Interviewer: The target is a DUF424 domain-containing protein: MFSYNLFEQGSDRMLAVCDDDIIGKSFGTGDIEITVSEFYAGKKTGEKEILDIARRSTIINAVGNRIVNLLIKNGLVESSSVLDIGGVKHAQVVST

The starting design is a 94-residue minibinder: GKPVGFLKLKVDADDDDDDDDVKVTIEDDDADEEALKIFELVEDKIIEAVKEAKRKGRRNFPKTLTVKFDDKEAEVEISYNWAPRIIILMIALN

Predicted complex (target, then binder):
């Protein structure tokens, strides 16, 4: 299961998505850290629906090993753009 | 806090010789006034993080910051995609 929120600004549609089991956790230290906060805590869904949503989004912010690996497998995230932040994968995709 | 939206920021770092000339601007000009106030409070920290990343060859993003303005408090997450040189600033109000 994944947790997500959608945000719109101008012509952009941003998906903020995480693995549902890491909500509220923090990863990393010092200059690089992420908290899986309310930006990601929203509706719950499965793989099929989250992929459909991601394909419609112009910006994807993803936190979690399961969601990031899913997006890589489906060609939505390049593995070279993935960060490992204190044991959790993070990826941002910005479409032009 | 309660998520309220995001800003899309363009990064201009035109001189490859030095990191003194980093500019960050909002791409969307229809952002609400609270988002603009929050951007003004974190702009210098964003610029310094970009400059430091250039100097050290390491990523200083993502970052999570808490800022205070008026009698409010905001949590922001700042993430940077170097390939298109775009920063996404996600904003939640507490």
């Amino acid at each position: 299961m994944f947790s997500y929120n959608l945000f719109e600004q101008g012509s952009d549609r941003m998906l903020a998505v995480c693995d549902d089991d890491i909500i509220g956790k923090s990863f990393g230290t010092g200059d690089i850290e992420i908290t899986v906060s309310e930006f990601y805590a929203g509706k719950k869904t499965g793989e099929k629906e989250i992929l459909d949503i991601a394909r419609r989004s112009t910006i994807i912010n993803a936190v979690g090993n399961r969601i990031v690996n899913l997006l890589i497998k489906n060609g939505l995230v390049e593995s070279s753009s993935v960060l490992d932040i204190g044991g959790v994968k993070h990826a941002q995709v910005v479409s032009t | 806090g309660k998520p309220v939206g995001f800003l899309k920021l363009k990064v201009d770092a035109d001189d490859d010789d030095d990191d003194d000339d980093v500019k960050v601007t909002i791409e969307d000009d229809d952002a609400d006034e609270e988002a603009l106030k929050i951007f003004e409070l974190v702009e210098d920290k964003i610029i310094e993080a970009v400059k430091e990343a250039k100097r050290k060859g390491r990523r200083n993003f993502p970052k999570t910051l808490t800022v205070k303005f008026d009698d409010k408090e905001a949590e922001v997450e700042i993430s940077y995609n170097w390939a298109p040189r775009i920063i996404i600033l996600m904003i939640a109000l507490n």

Where do they meet?

Designer: Mostly along the target's strands, including M14, I34, I59, Q92 and V94, and at a loop bearing F39 and Y40. The binder answers largely with its own strands. All structures and effects on binding here are computed by a model, not measured.

Interviewer: The first trial is E48A/I88V/M90P. What do the old residues touch?

Designer: Binder I88 rests against target I59 and Q92, and M90 against target M14, F39 and Y40. E48 makes no lasting contact. The modelled interface deteriorates sharply, so the starting design remains the parent. V88 keeps its partners, but P90 retains only F39. Proline is short and lacks the backbone NH that strands use for pairing, making it the suspect, though it is not isolated.

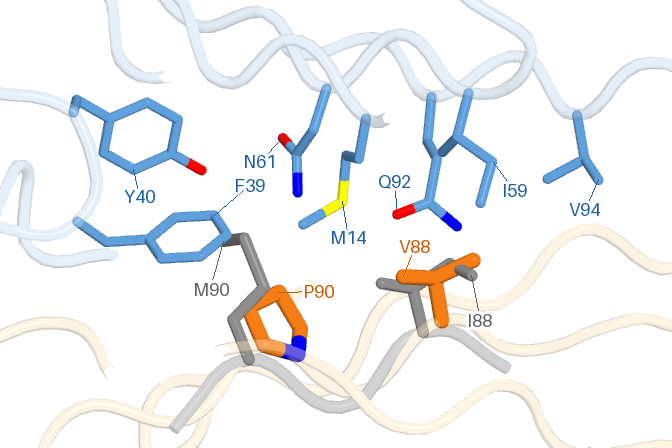
I88V and M90P near target M14, F39, Y40 and I59, with old side chains gray, new ones orange and target residues blue. Each close-up shows one of several predicted models, with close polar atoms joined by dashes; a bond that most other predictions lack is treated as absent in the text.

Interviewer: What about A31L?

Designer: This binder loop alanine just grazes target Q9. The ranking is essentially unchanged. Leucine finds no stable partner, so its extra bulk seems to have nothing to fill.

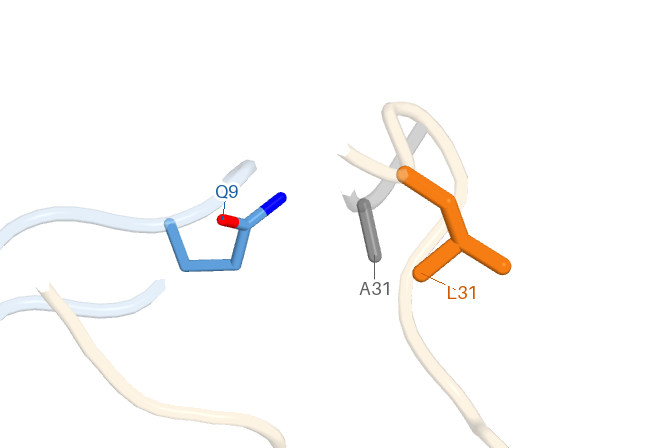
A31L beside target Q9.

Interviewer: And F6Y/N60Q/F61L?

Designer: F6, on the binder's first strand, lies among target F7, E8, Q9, D12, M14 and I59. N60 brushes target D31 and I32, and F61 brushes I32 and L83. The calculation disfavors the set. Y6 loses E8 and D12 but makes a backbone hydrogen bond to Q9. Q60 bonds to the target's S81 backbone, and L61 meets I32. The disturbance at position 6 may matter, but the edits cannot be separated.

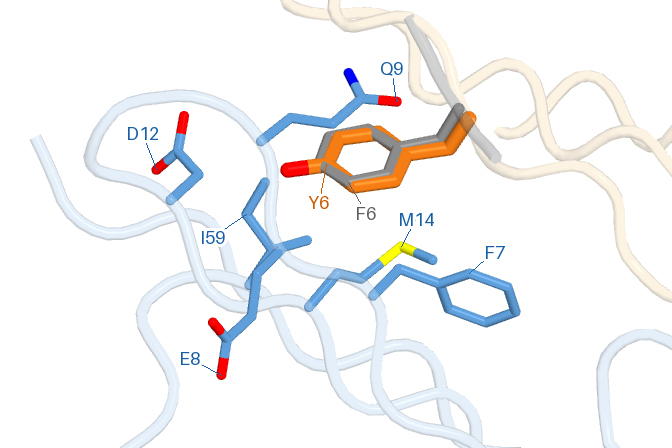
F6Y among target F7, E8, Q9, D12, M14 and I59.

Interviewer: How does K8R fare?

Designer: Binder K8 forms a salt bridge with target D12. The swap is predicted to be tolerated, without gain, and is not kept. Arginine preserves the bridge and adds a hydrogen bond to the target's S95 backbone. Either positive side chain appears to serve.

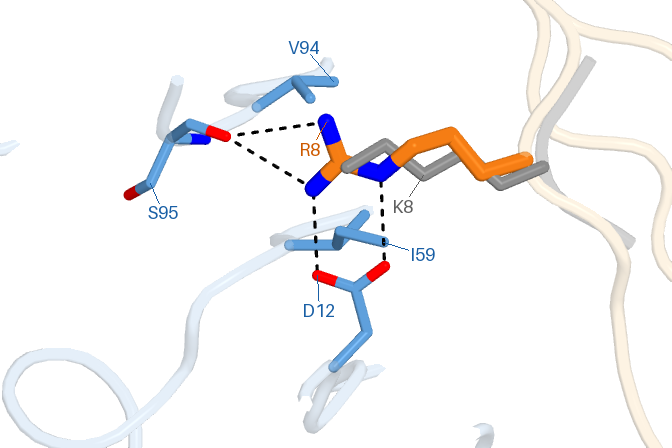
K8R with target D12 and S95.

Interviewer: Next comes R59K/M90P/A92E.

Designer: Binder R59 leans on target L83, M90 on M14, F39 and Y40, and A92 on F39. This is predicted to impair binding severely. K59 only skims target S80, while E92 hydrogen-bonds to S37 near the like-charged E38. P90 again gives up M14 and Y40. Its presence in both large setbacks strengthens the suspicion against it.

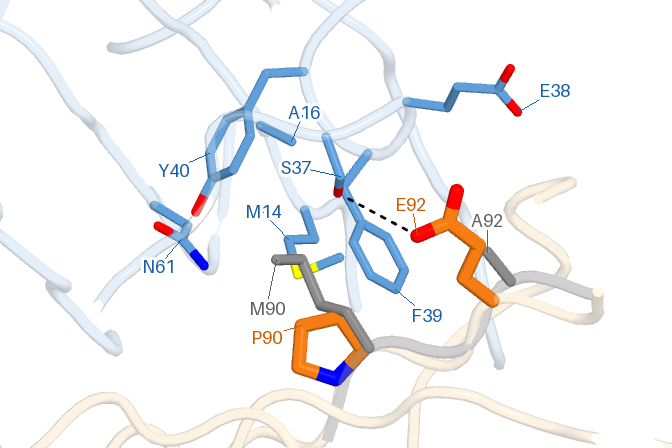
M90P and A92E near target M14, S37, E38, F39 and Y40.

Interviewer: What happens with R58H?

Designer: R58, in a binder loop, makes a salt bridge to target D31. The design ranks about level with the parent. Histidine merely brushes target I32, but binder K56 takes over the bridge, which may compensate.

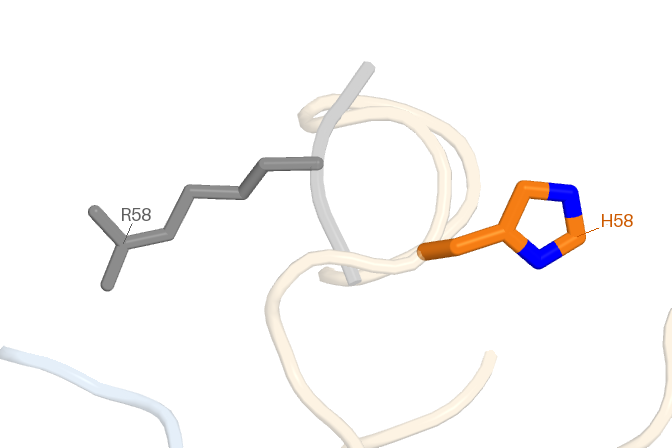
R58H, with the old binder laid onto the new pose and no target residue close enough to draw.

Interviewer: And K63H?

Designer: Binder K63 hydrogen-bonds to the backbone of target D31. The calculation is indifferent, so the parent stands. H63 has no persistent contact, and binder K56 again pairs with D31. The original bond looks dispensable.

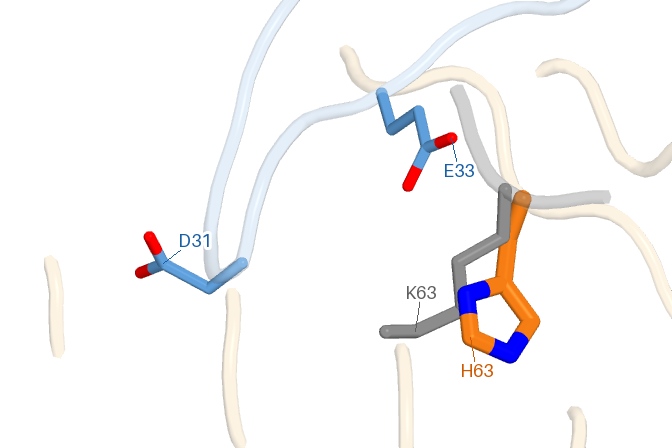
K63H near target D31 and E33.

Interviewer: What does F6L do?

Designer: It replaces the binder ring that spans target F7, E8, Q9, D12, M14 and I59. The edit is predicted to be damaging. Leucine reaches only Q9 and M14. Since it is the sole edit, this suggests that being hydrophobic is not enough here: the patch needs the breadth of the ring.

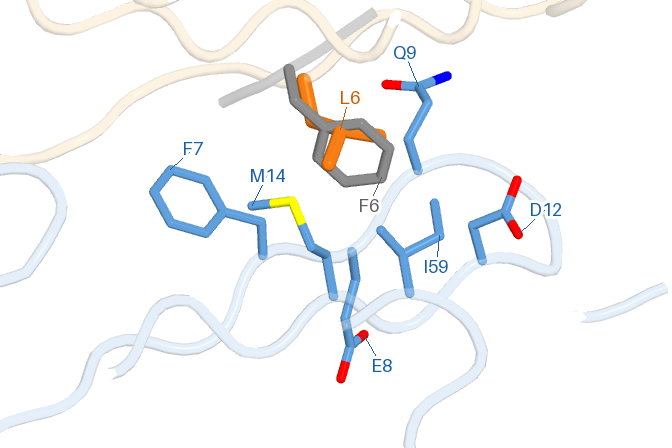
F6L among target F7, E8, Q9, D12, M14 and I59.

Interviewer: Then P62V?

Designer: P62, in the binder's third strand, sits against target I34, I85 and H90 and shares a backbone hydrogen bond with E33. The modelled interface improves, and this becomes the parent. Valine keeps the same partners, so its contacts do not explain the gain. Plausibly, a beta-branched residue with a free backbone NH suits the strand better than proline. Nearby, binder K56 bridges to target D31, and R58 settles against I32.

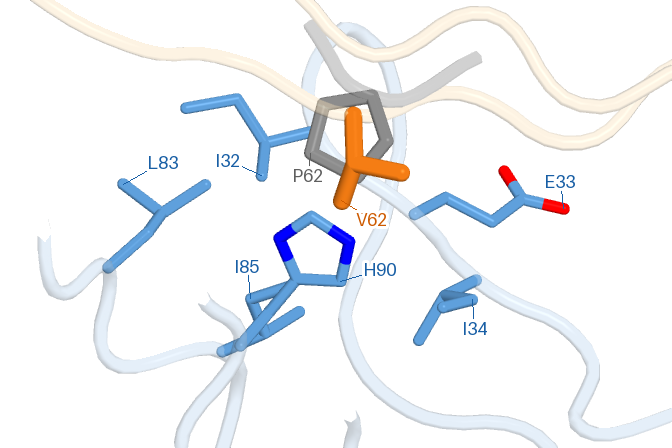
P62V with target E33, I34, I85 and H90.

Interviewer: On that parent, what about N60L?

Designer: Binder N60 now lightly touches target S80, S81 and L83. The ranking hardly moves, and the edit is left behind. Leucine lies against target S81, V82 and L83, but covering this patch apparently adds little.

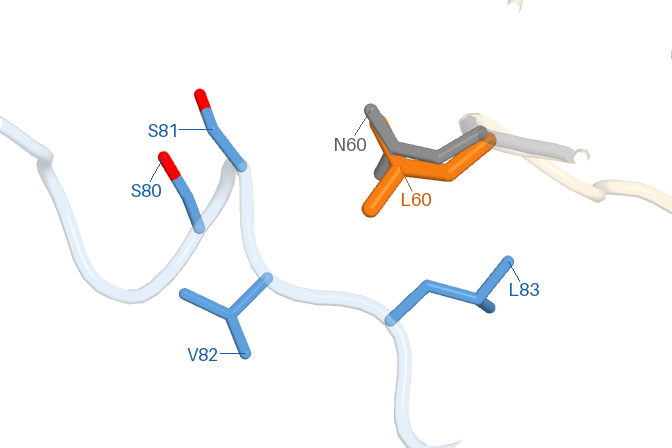
N60L beside target S80, S81, V82 and L83.

Interviewer: And D29E?

Designer: D29 is a binder loop residue with no regular target partner. The edit is predicted to be neutral. Glutamate finds none either, as one might expect from the same charge on a slightly longer arm.

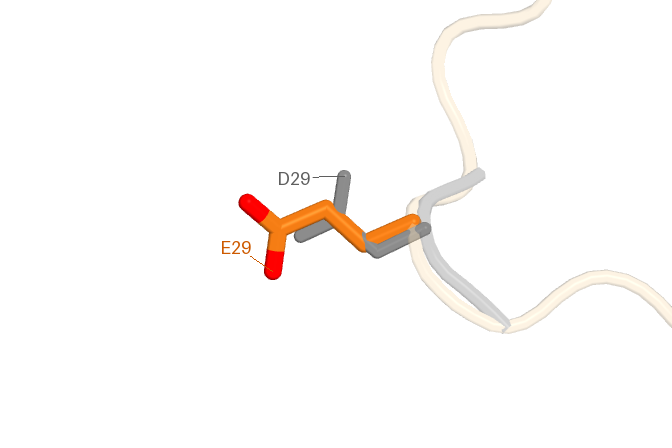
D29E, with no target residue close enough to draw.

Interviewer: How about R58I?

Designer: In this parent, binder R58 pairs with target D31 and touches I32. The design ranks worse. Isoleucine engages neither, and binder K56 also loses its bridge to D31, although K63 gains one. Histidine was tolerated in the earlier parent, so arginine itself is probably not essential. A branched, nonpolar residue may sit poorly in this charged neighborhood.

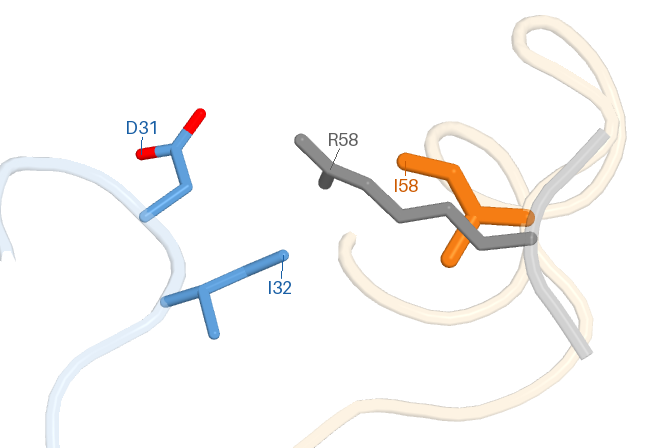
R58I near target D31 and I32.

Interviewer: Next is T64F/N81L/I88N.

Designer: Binder T64 pairs backbones with target E33, touches I34 and T35, and hydrogen-bonds to the T35 backbone. N81 bonds to the backbone of target Q92, and I88 contacts I59, Q92 and V94. The combination is predicted to impair binding. F64 keeps the pairing but loses the T35 bond, L81 trades its bond for packing against Q92 and V94, and N88 makes only faint contact. Lost hydrogen bonds and lost hydrophobic cover could each contribute.

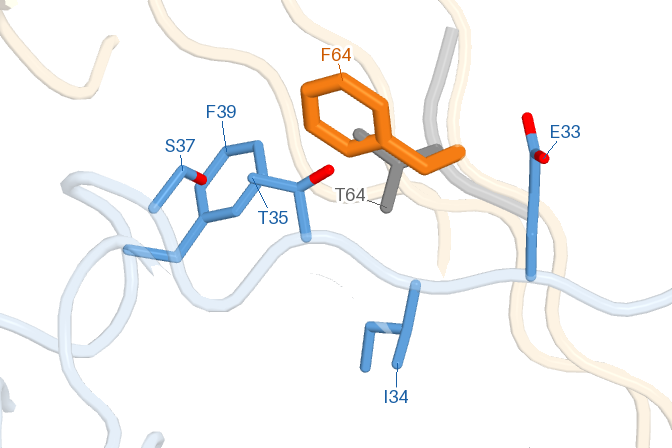
T64F with target E33, I34 and T35.

Interviewer: And F6Q/R58V/M90Y?

Designer: Binder F6 covers its patch from target F7 to M14, along with I59. R58 meets target D31 and I32, and M90 touches M14, F39, Y40 and N61. The calculation strongly disfavors this trial. Q6 holds only F7 and M14, and V58 loses contact. Y90 hydrogen-bonds to target N61 and Q92 but leaves M14 and Y40. The new polar bonds seem unable to repay the lost packing, though no single edit can take the blame.

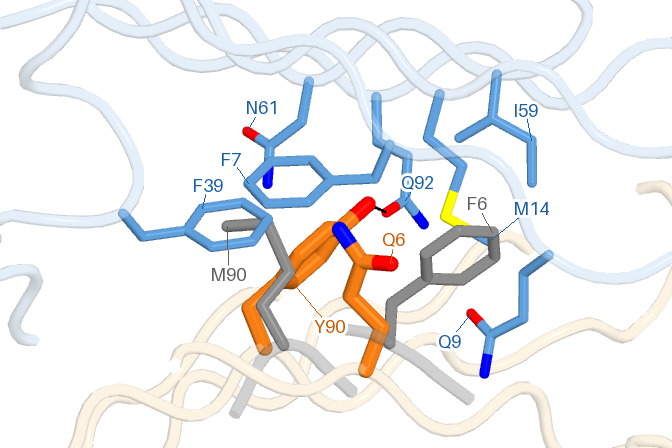
F6Q and M90Y near target F7, M14, F39, N61 and Q92.

Interviewer: What about N60K?

Designer: The binder's asparagine sits loosely by target S80, S81 and L83. The modelled interface deteriorates. Lysine bonds to the S80 backbone and touches S81 and L83, yet binder I86 loses its hold on target Q92 and V94. Leucine was tolerated, so perhaps the charge is unwelcome, or the longer chain shifts the neighboring contacts.

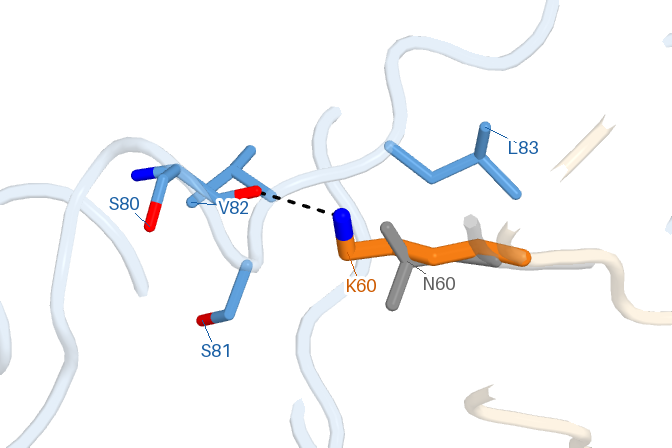
N60K beside target S80, S81, V82 and L83.

Interviewer: Then E75M/E77Q/A92E?

Designer: Binder E75 hydrogen-bonds to target S37 and touches F39. E77 lies against target I34, F39 and Y40, bonding to Y40 and N61, while A92 touches F39. The set is predicted to be advantageous and becomes the parent. M75 rests on target T35, Q77 keeps I34 and both hydrogen bonds, and E92 bonds to S37 while touching E38 and F39. Less negative charge near this acidic stretch of the target may help, but no edit is isolated. A92E also appeared in the steep drop with M90P, so it is evidently not harmful in every setting.

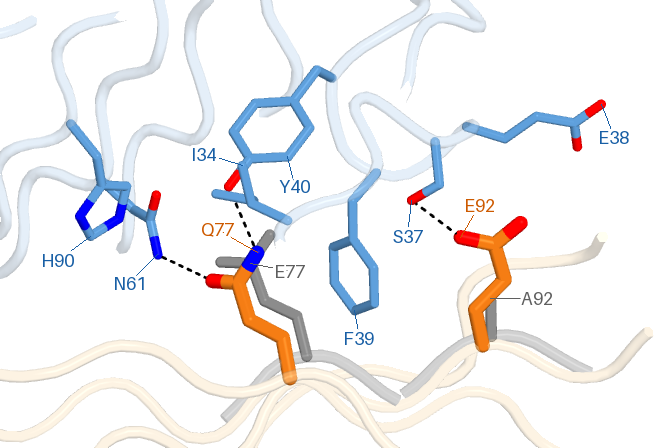
E77Q and A92E with target I34, S37, E38, F39, Y40 and N61.

Interviewer: From there, what does D28S/R59K/N60L do?

Designer: Binder D28 touches target Q9 and sits near the like-charged D12. R59 now has no lasting partner, and N60 skims target S80, S81 and L83. This ranks below the parent. S28 bonds to Q9, K59 stays free, and L60 meets S81 and L83. Elsewhere, binder D30 loses its bond to Q9 and binder N81 its packing against Q92. Those losses may outweigh removing a repulsion, but the cause is uncertain.

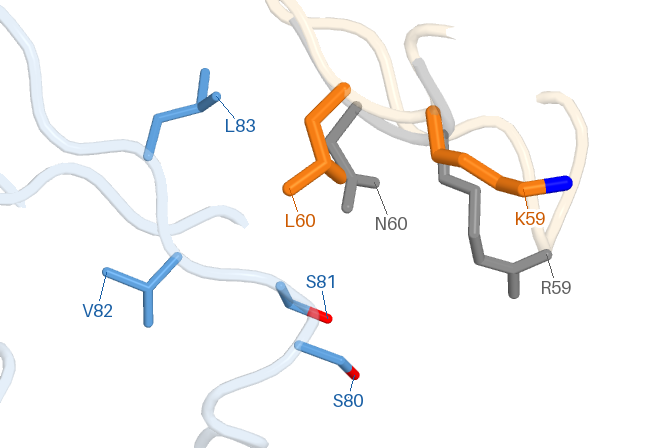
N60L and R59K near target S80, S81, V82 and L83.

Interviewer: And D29E/K51R/N60L?

Designer: Neither binder D29 nor the helical K51 holds the target, and N60 only brushes S80, S81 and L83. The calculation disfavors the trio. E29 makes a backbone bond to target Q9, R51 stays unengaged, and L60 lies on S81, V82 and L83. Binder N81 abandons target Q92 for S81, which may be the cost. D29E and N60L were each neutral on the previous parent, so that tolerance may not transfer, although K51R could also be responsible.

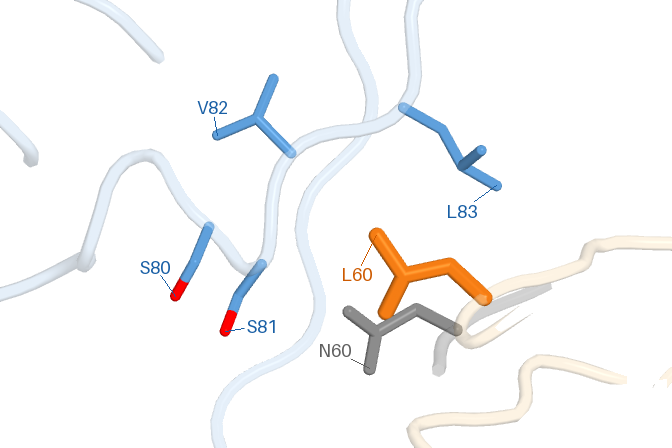
N60L with target S80, S81, V82 and L83.

Interviewer: Which design is best overall?

Designer: The one carrying P62V/E75M/E77Q/A92E. It ranks far better than the start, and its interface is predicted with confidence. Its sequence is: GKPVGFLKLKVDADDDDDDDDVKVTIEDDDADEEALKIFELVEDKIIEAVKEAKRKGRRNFVKTLTVKFDDKEAMVQISYNWAPRIIILMIELN

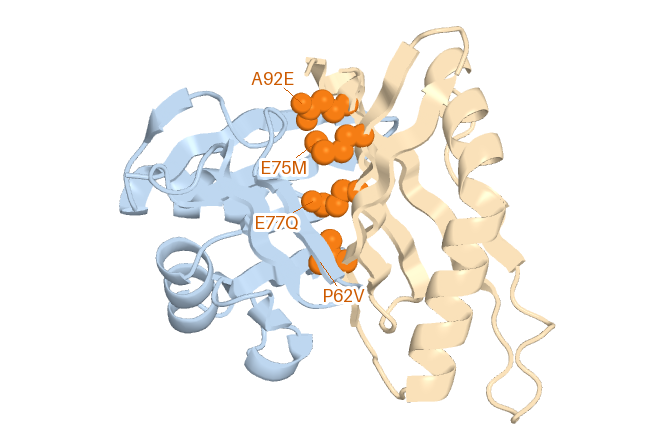
The final complex, with the target pale blue, the binder pale orange and side chains that differ from the start as orange spheres.

Interviewer: So what does this target want from a binder?

Designer: The predictions favor a broad hydrophobic face on regular strands. At binder position 6, that means phenylalanine, spanning target F7, M14 and I59. At 62, it means valine rather than proline, next to target I85 and H90. Methionine at 90, against target M14, F39 and Y40, and isoleucine at 88, against I59 and V94, also look worth keeping, though they were only changed in combinations.

Around that face, the favored design has a positive residue at 8 for target D12, T64 pairing with target E33, and N81 bonding to target Q92. M75, Q77 and E92 are favored as a set along the target's I34 to Y40 stretch.

The predictions argue against a smaller side chain at 6, isoleucine at 58, lysine at 60 and probably proline at 90. Extra contacts at the rim, as from 60, bring no predicted gain, and designs that loosen the hold on target M14 or Q92 tend to rank worse.